# Designing a nanobody against a bacterial (2Fe-2S) ferredoxin domain-containing protein

Target sequence: MAPPLKAIGAEWQGAVLVCGKCTKKVGGGFGKKARTPLAKLLRKLLGLKKGRKAPLGIVETRCLGLCPKNAVAMIDARRPDQWLVVPKGADVAELAARIARVP

Starting nanobody (both chains are numbered sequentially): QVQLQESGGGLVQPGGSLRLSCAASGSVSAVYFAGWYRQAPGKQREQVATINLAGFTDYADSVKGRFTISRDNAKNTVYLQMNSLKPEDTAVYYCNADSITRYYDEYNSWGQGTQVTVSS

The two are predicted to dock like this:
């Protein structure tokens, strides 16, 4: 007998997937000293905490199968047909504002 | 650097409304956290309302249901709509913002303040 699936409530209205392998390859890649991971900087700028009570999930994933040089692949799961390649040193504040605008 | 300019204060009768604006200028890519604070004579400054980049807000209990904080990210401007004003709301209102440049320089900035006076 397999146990039944249990549903647990969450407040996520979407998810952003950030390649963890890309992040390691660029040594973080963002912030003033280029050592801040993209996921961490996005959470800061969007005012998000980890966990199911956040309004948006930011998840660092294993390799997404796209390994750009000097950049981090990410997906806004609300638009899963458009992957983003975020170069080291990109204007992450502008990216965060773009993410905040998507319903 | 980043400068904040408040506007919209003034004299209003009880029950009236005012809309404060706080515009960020200078080398700013985003204001990612901002708030309104107020200080009446002889009192400590208190938090009135805050808003983050994603639009989530927090309000002091004394203003809930009467005040609304909002933002226009394209203009790097934060607003405070103040309805049903009371004499107790009389204070200098200050905007505070955390901002970041495209080069990741971060600033916490205060405006110079705008006077709100609610008198019968």
């Amino acid at each position: 007998m397999a146990p039944p699936l249990k549903a647990i409530g969450a407040e996520w209205q979407g998810a952003v997937l950030v390649c963890g392998k890309c992040t390691k390859k660029v040594g973080g890649g963002f912030g003033k000293k280029a050592r801040t991971p993209l996921a961490k900087l996005l959470r800061k700028l969007l005012g998000l905490k980890k966990g199911r009570k956040a309004p948006l999930g930011i998840v660092e994933t294993r390799c997404l199968g796209l390994c750009p040089k000097n950049a981090v692949a990410m997906i806004d799961a609300r638009r899963p047909d458009q992957w983003l390649v975020v170069p080291k040193g990109a204007d992450v504040a502008e990216l965060a504002a773009r993410i905040a605008r998507v319903p | 650097q980043v400068q904040l300019q408040e506007s919209g204060g003034g004299l209003v009768q009880p029950g009236g409304s005012l809309r404060l604006s706080c515009a960020a200028s200078g080398s700013v890519s985003a204001v990612y956290f901002a708030g309104w604070y107020r200080q009446a004579p002889g009192k400590q400054r208190e938090q009135v309302a805050t808003i983050n980049l994603a639009g989530f807000t927090d309000y002091a209990d004394s203003v809930k249901g009467r005040f609304t904080i909002s933002r226009d990210n394209a203009k790097n401007t934060v607003y405070l709509q103040m309805n049903s004003l009371k004499p107790e709301d009389t204070a200098v209102y200050y905007c505070n913002a955390d901002s970041i440049t495209r080069y990741y320089d971060e600033y916490n900035s205060w405006g110079q303040g705008t006077q709100v006076t609610v008198s019968s």

All structures and binding effects here come from computation rather than measurement.

## 1. Leu53Tyr

Leu53Tyr makes predicted binding deteriorate sharply versus the baseline, which is the starting nanobody. In CDR2, Leu53 rests against the target's helical residues Leu45, Leu46 and Ala96. The mutant has no reliable docked model, possibly because a long, rigid phenol cannot fit this nonpolar patch.

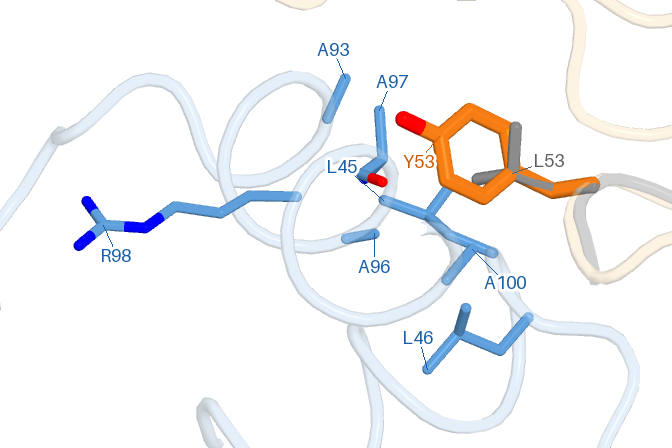
Leu53Tyr overlaid on the baseline pose near Leu45, Leu46 and Ala96, with the old side chain gray, the new one orange and target residues blue. The close-ups each come from a single predicted structure, whose polar contacts are dashed; only those that persist from model to model count as bonds in the text.

## 2. Ser29Ala

Ser29Ala is predicted to be a much worse binder than the baseline. Ser29, in CDR1, hydrogen bonds to the target's Asp91, and the mutant cannot be placed with confidence. Alanine lacks the hydroxyl, so losing that bond is a plausible cause.

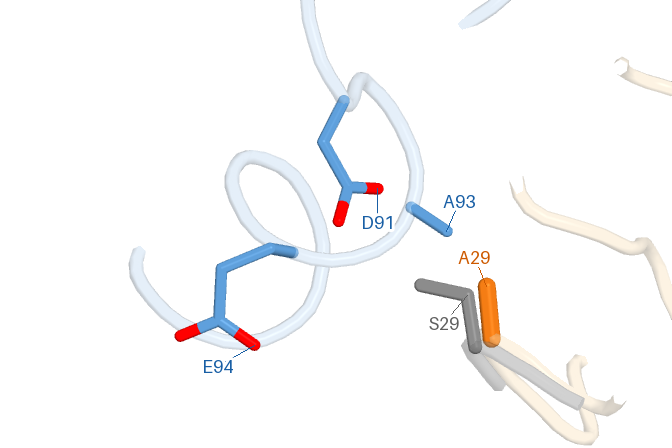
Ser29Ala beside target Asp91, Ala93 and Glu94.

## 3. Ile100Phe

According to the prediction, the Ile100Phe mutant binds far worse than the baseline. Ile100, in CDR3, leans on the target's Leu45, while phenylalanine yields no dependable pose. Both are hydrophobic, which suggests that the ring's shape or bulk is the problem.

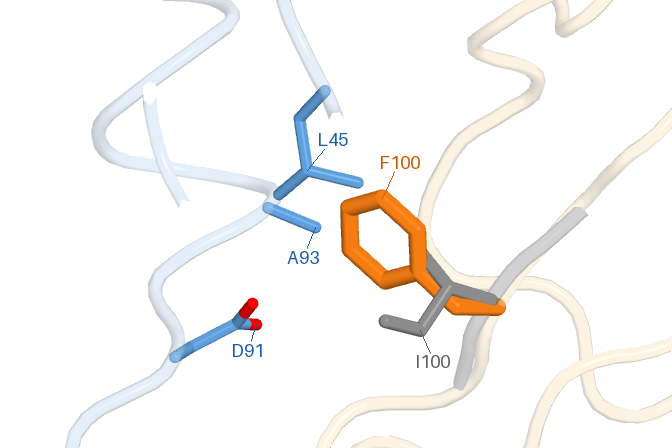
Ile100Phe overlaid on the baseline pose near target Leu45 and Ala93.

## 4. Tyr32Thr

Should Tyr32Thr be adopted, the target is expected to be held much more weakly. Tyr32, in CDR1, lies against the target's Lys44 and Leu45. The mutant's placement is uncertain, but threonine is probably too short to cover that surface.

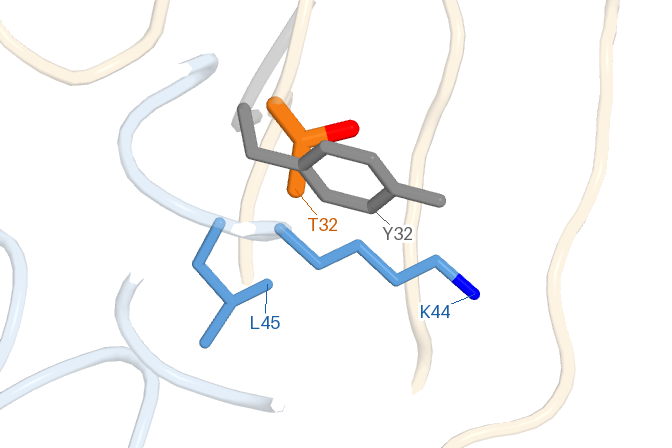
Tyr32Thr next to target Lys44 and Leu45.

## 5. Tyr32Glu

Incorporating Tyr32Glu greatly reduces predicted affinity. Glutamate could in principle pair with the target's Lys44, yet no convincing complex emerges. Like threonine, it probably cannot replace the ring's broad contact with Leu45.

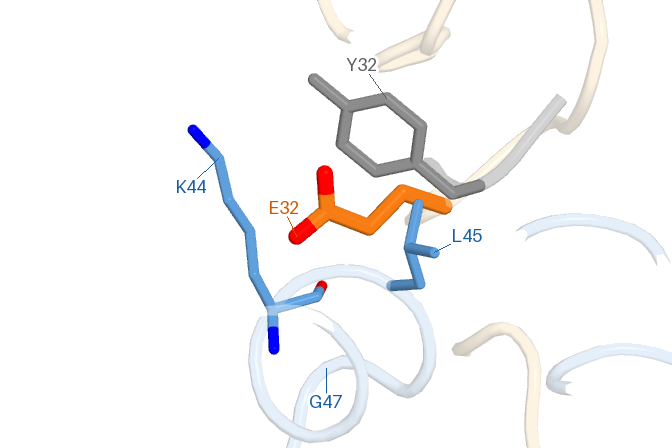
Tyr32Glu near target Lys44, Leu45 and Gly47.

## 6. Ile100Met

With Ile100Met, predicted binding improves over the baseline. Methionine keeps isoleucine's contact with the target's Leu45 and also reaches Ala93, which the binder's Ala30 now touches too. A flexible, unbranched chain seems to fit where phenylalanine's ring does not. This mutant becomes the baseline.

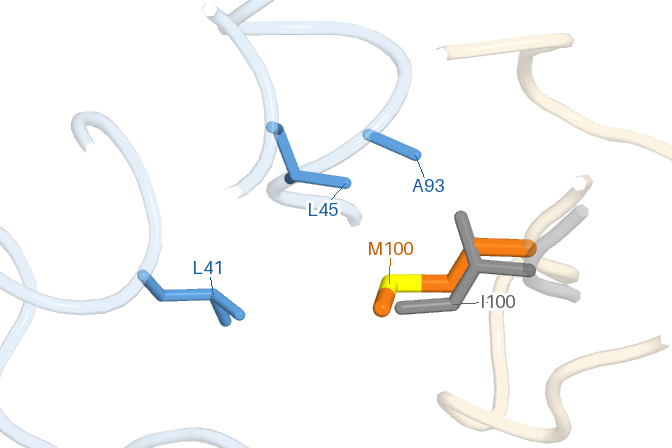
Ile100Met among target Leu41, Leu45 and Ala93.

## 7. Arg102Lys

Arg102Lys comes out as a far worse binder in the prediction. Arg102, in CDR3, sits against the target's Asp91, which lysine only grazes, and the binder's Met100 loses its contact with target Ala93. The positive charge is retained, so arginine's reach or flat guanidinium group may be what matters.

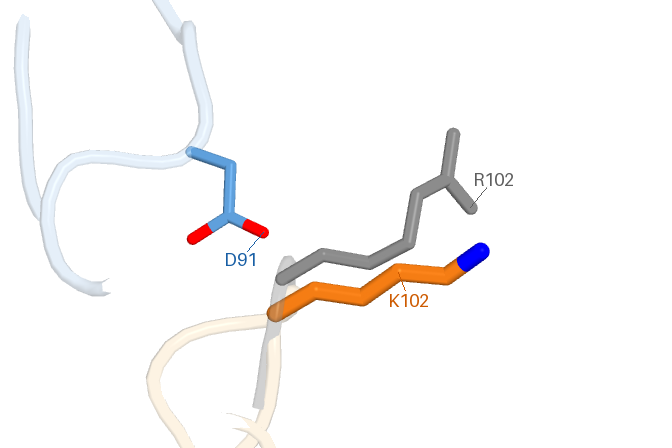
Arg102Lys beside target Asp91.

## 8. Phe56Leu

The Phe56Leu mutant is modelled to bind better than the baseline. Both side chains at this CDR2 position rest on Pro55, in a target loop. An aromatic ring appears unnecessary, though the unchanged contact does not explain the gain. Leu56 joins Met100 in the baseline.

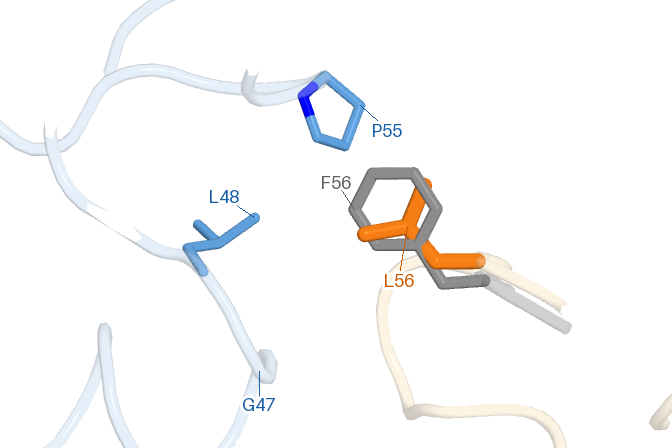
Phe56Leu near target Gly47, Leu48 and Pro55.

## 9. Thr101Ser

If Thr101Ser goes in, the predicted hold on the target becomes much weaker. Thr101, in CDR3, just brushes the target's Ala93, and serine makes no lasting contact. Elsewhere, the binder's Ser29, Leu53 and Leu56 lose their packing against target Ala93, Ala100 and Pro55, respectively. Threonine's methyl group may help shape the loop and so seat the whole nanobody.

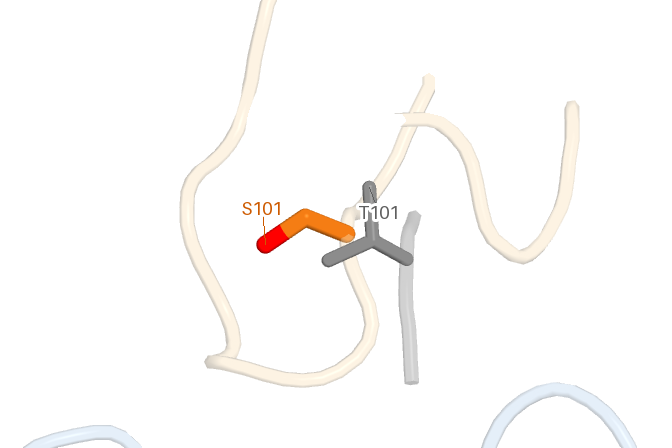
Thr101Ser, with no target residue close enough to draw.

## 10. Leu53Ile

Introducing Leu53Ile is predicted to cut affinity sharply. In the current baseline, Leu53 nestles among the target's Leu45, Leu46, Ala96, Ala97 and Ala100, whereas isoleucine gives no trustworthy pose. The two are isomers, so branching next to the backbone probably spoils a close fit.

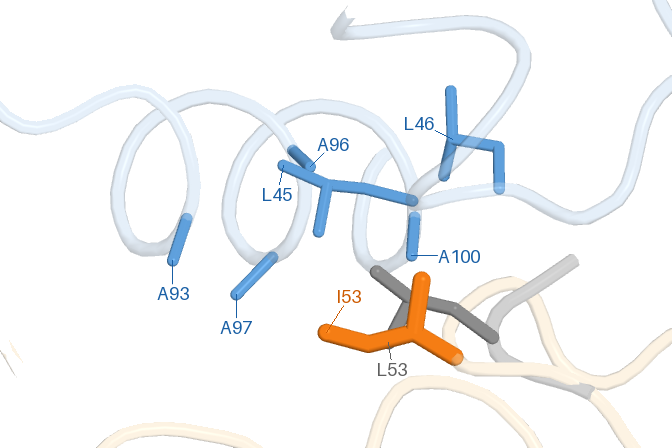
Leu53Ile among target Leu45, Leu46, Ala96, Ala97 and Ala100.

## 11. Asp98Lys

Asp98Lys improves computed binding over the baseline. Neither residue at this CDR3 position touches the target consistently, so contacts do not account for the result. The charge reversal might alter the loop's conformation, but that is speculation. Lys98 is carried forward with Met100 and Leu56.

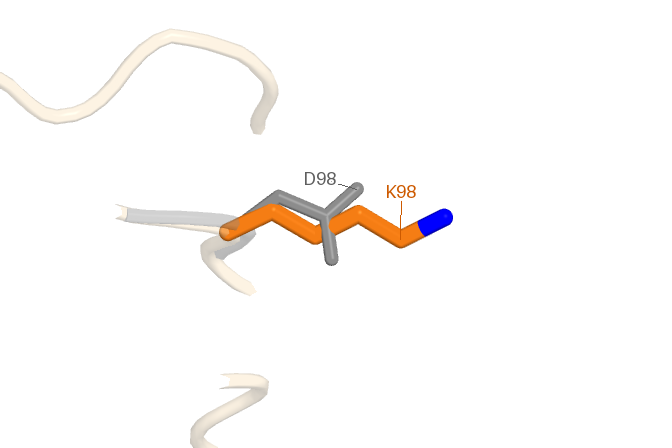
Asp98Lys, with no target residue near enough to show.

## 12. Leu53Pro

Leu53Pro is expected to bind much worse than the baseline. Of leucine's contacts, proline keeps only the target's Leu46. The binder's Ser29 switches its hydrogen bond from target Asp91 to Glu94, and both Ser29 and Ala30 lose their packing on target Ala93. Proline likely underfills the patch and constrains CDR2. Taken with tyrosine and isoleucine, this points to a need for leucine's particular shape.

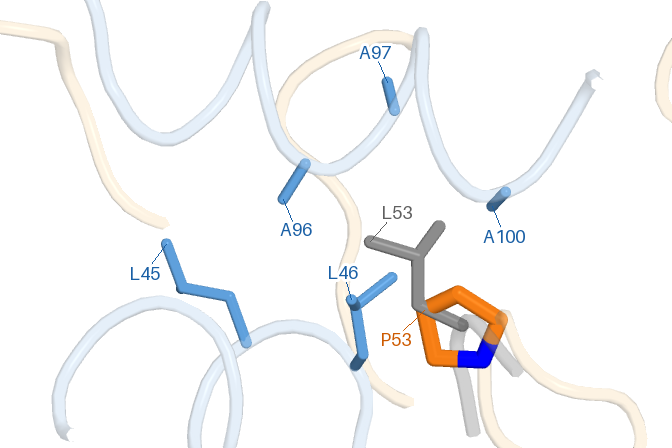
Leu53Pro facing target Leu45, Leu46, Ala96, Ala97 and Ala100.

## 13. Tyr104Gln

By the prediction, the Tyr104Gln mutant binds about as well as the baseline. Tyr104, in CDR3, packs against the target's Phe30, Gly31, Lys32, Leu41, Gly89 and Val92, and hydrogen bonds to the backbone of Gly89 and Ala90. Glutamine packs only against Gly31 and Val92, but bonds to the backbone of Gly31, Lys88 and Ala90.

Meanwhile, the binder's Tyr32 gains contact with target Lys44, while Ser29 and Leu53 lose target Ala93 and Ala100, respectively. The new hydrogen bonds may offset the lost packing. The baseline keeps Tyr104.

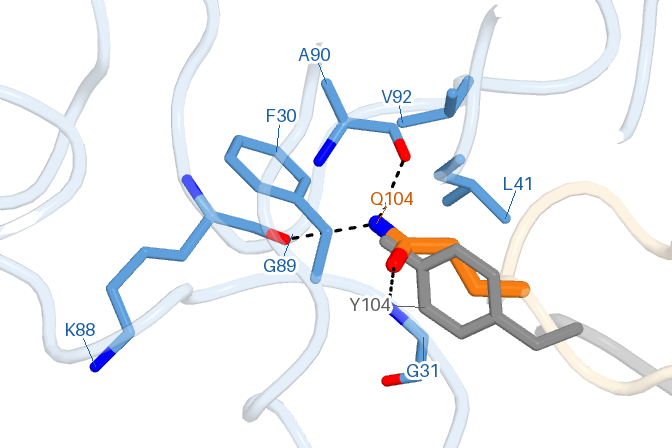
Tyr104Gln near target Gly31, Lys88, Ala90 and Val92.

## 14. Tyr104Leu

Should Tyr104Leu be adopted, the modelled grip on the target weakens greatly. Tyrosine's packing and hydrogen bonds give way to a complex with no clear pose. Unlike tyrosine and glutamine, leucine has no polar tip, which suggests that this site needs a side chain able to bond to the target's loop backbone.

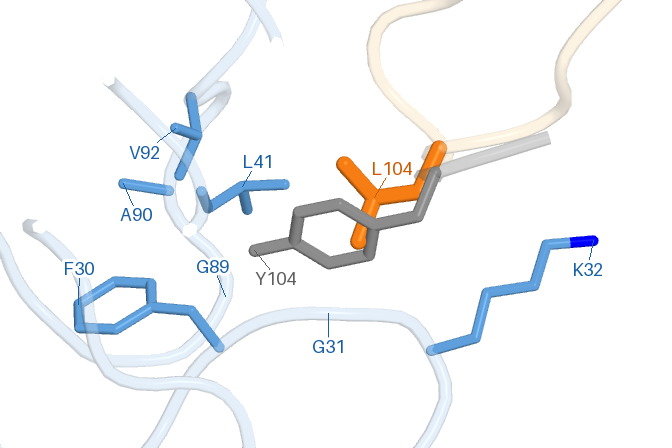
Tyr104Leu near target Phe30, Leu41, Gly89, Ala90 and Val92.

## 15. Ser29His

Incorporating Ser29His lowers predicted affinity by a wide margin. Ser29 now bonds to the target's Asp91 and fits against Ala93 and Glu94. Histidine keeps a hydrogen bond to Asp91 but packs against that residue instead. The binder's Ala30 also loses target Ala93, and Leu53 loses target Ala97 and Ala100. The bond alone seems insufficient, as the larger ring may push the binder off the helix.

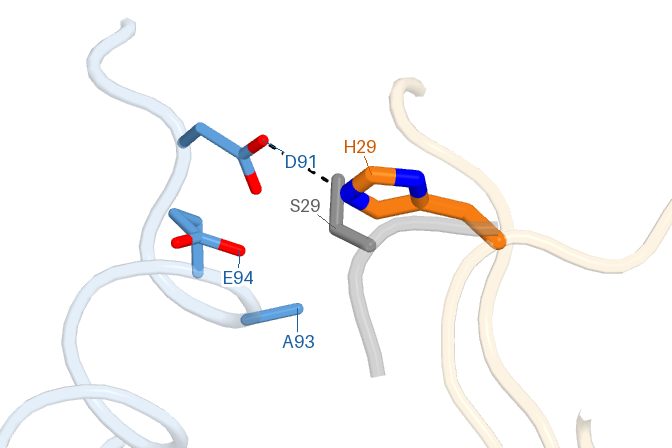
Ser29His beside target Asp91, Ala93 and Glu94.

## 16. Ser29Arg

With Ser29Arg, predicted binding falls far below the baseline. The target's Asp91 and Glu94, both contacted by serine, might attract arginine, but no credible pose results. Together with alanine and histidine, this suggests that the position must be both small and able to hydrogen bond.

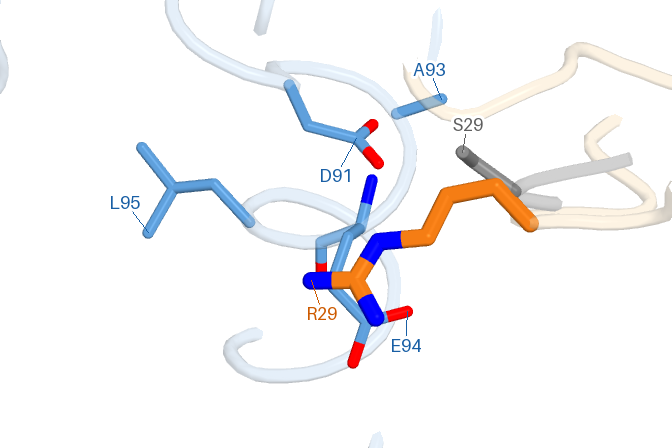
Ser29Arg overlaid on the baseline pose near target Asp91, Ala93 and Glu94.

## The final design and what the target favors

The best design carries Phe56Leu, Asp98Lys and Ile100Met. It is predicted to bind far better than the starting nanobody, and its interface is modelled with confidence.

Final sequence: QVQLQESGGGLVQPGGSLRLSCAASGSVSAVYFAGWYRQAPGKQREQVATINLAGLTDYADSVKGRFTISRDNAKNTVYLQMNSLKPEDTAVYYCNAKSMTRYYDEYNSWGQGTQVTVSS

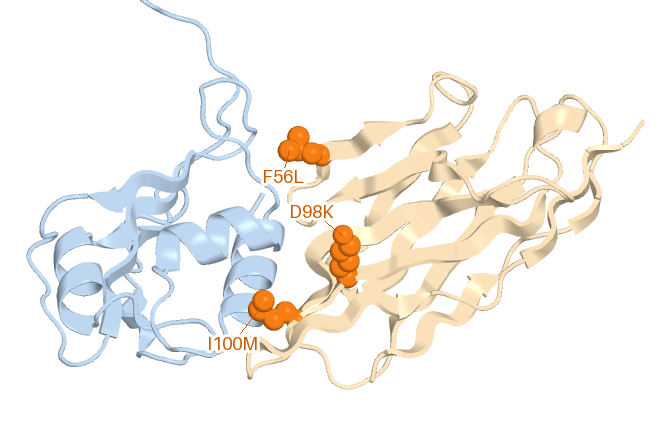
The final complex, with the target pale blue, the binder pale orange and the mutated side chains as orange spheres.

The predictions favor closely fitted nonpolar side chains on the target's helices around Leu45, Leu46 and Ala93 to Ala100. On the binder, that means leucine at 53, flexible methionine at 100 and tyrosine's ring at 32. Leucine is also preferred to phenylalanine at binder position 56, against target Pro55.

At the target's loops, the models favor a small hydroxyl at binder position 29 and arginine at 102, both facing Asp91. Binder position 104 suits a side chain that can bond to the target backbone, either tyrosine or glutamine. Thr101 and Lys98 are favored in CDR3 despite little or no direct contact.

The binder's Asp105 and Glu106 form salt bridges with target Lys32 and Lys44, while its Asn52 and Ala54 bond to the backbone of target Gly47 and Leu46, respectively. None of these binder residues is mutated here, so their importance is untested.

On the binder, the predictions argue against aromatic rings at 53 or 100, proline at 53, bulk or a missing hydroxyl at 29, threonine or glutamate at 32, and a purely nonpolar residue at 104. Even conservative swaps deserve caution, since Leu53Ile, Thr101Ser and Arg102Lys each carry a large predicted cost.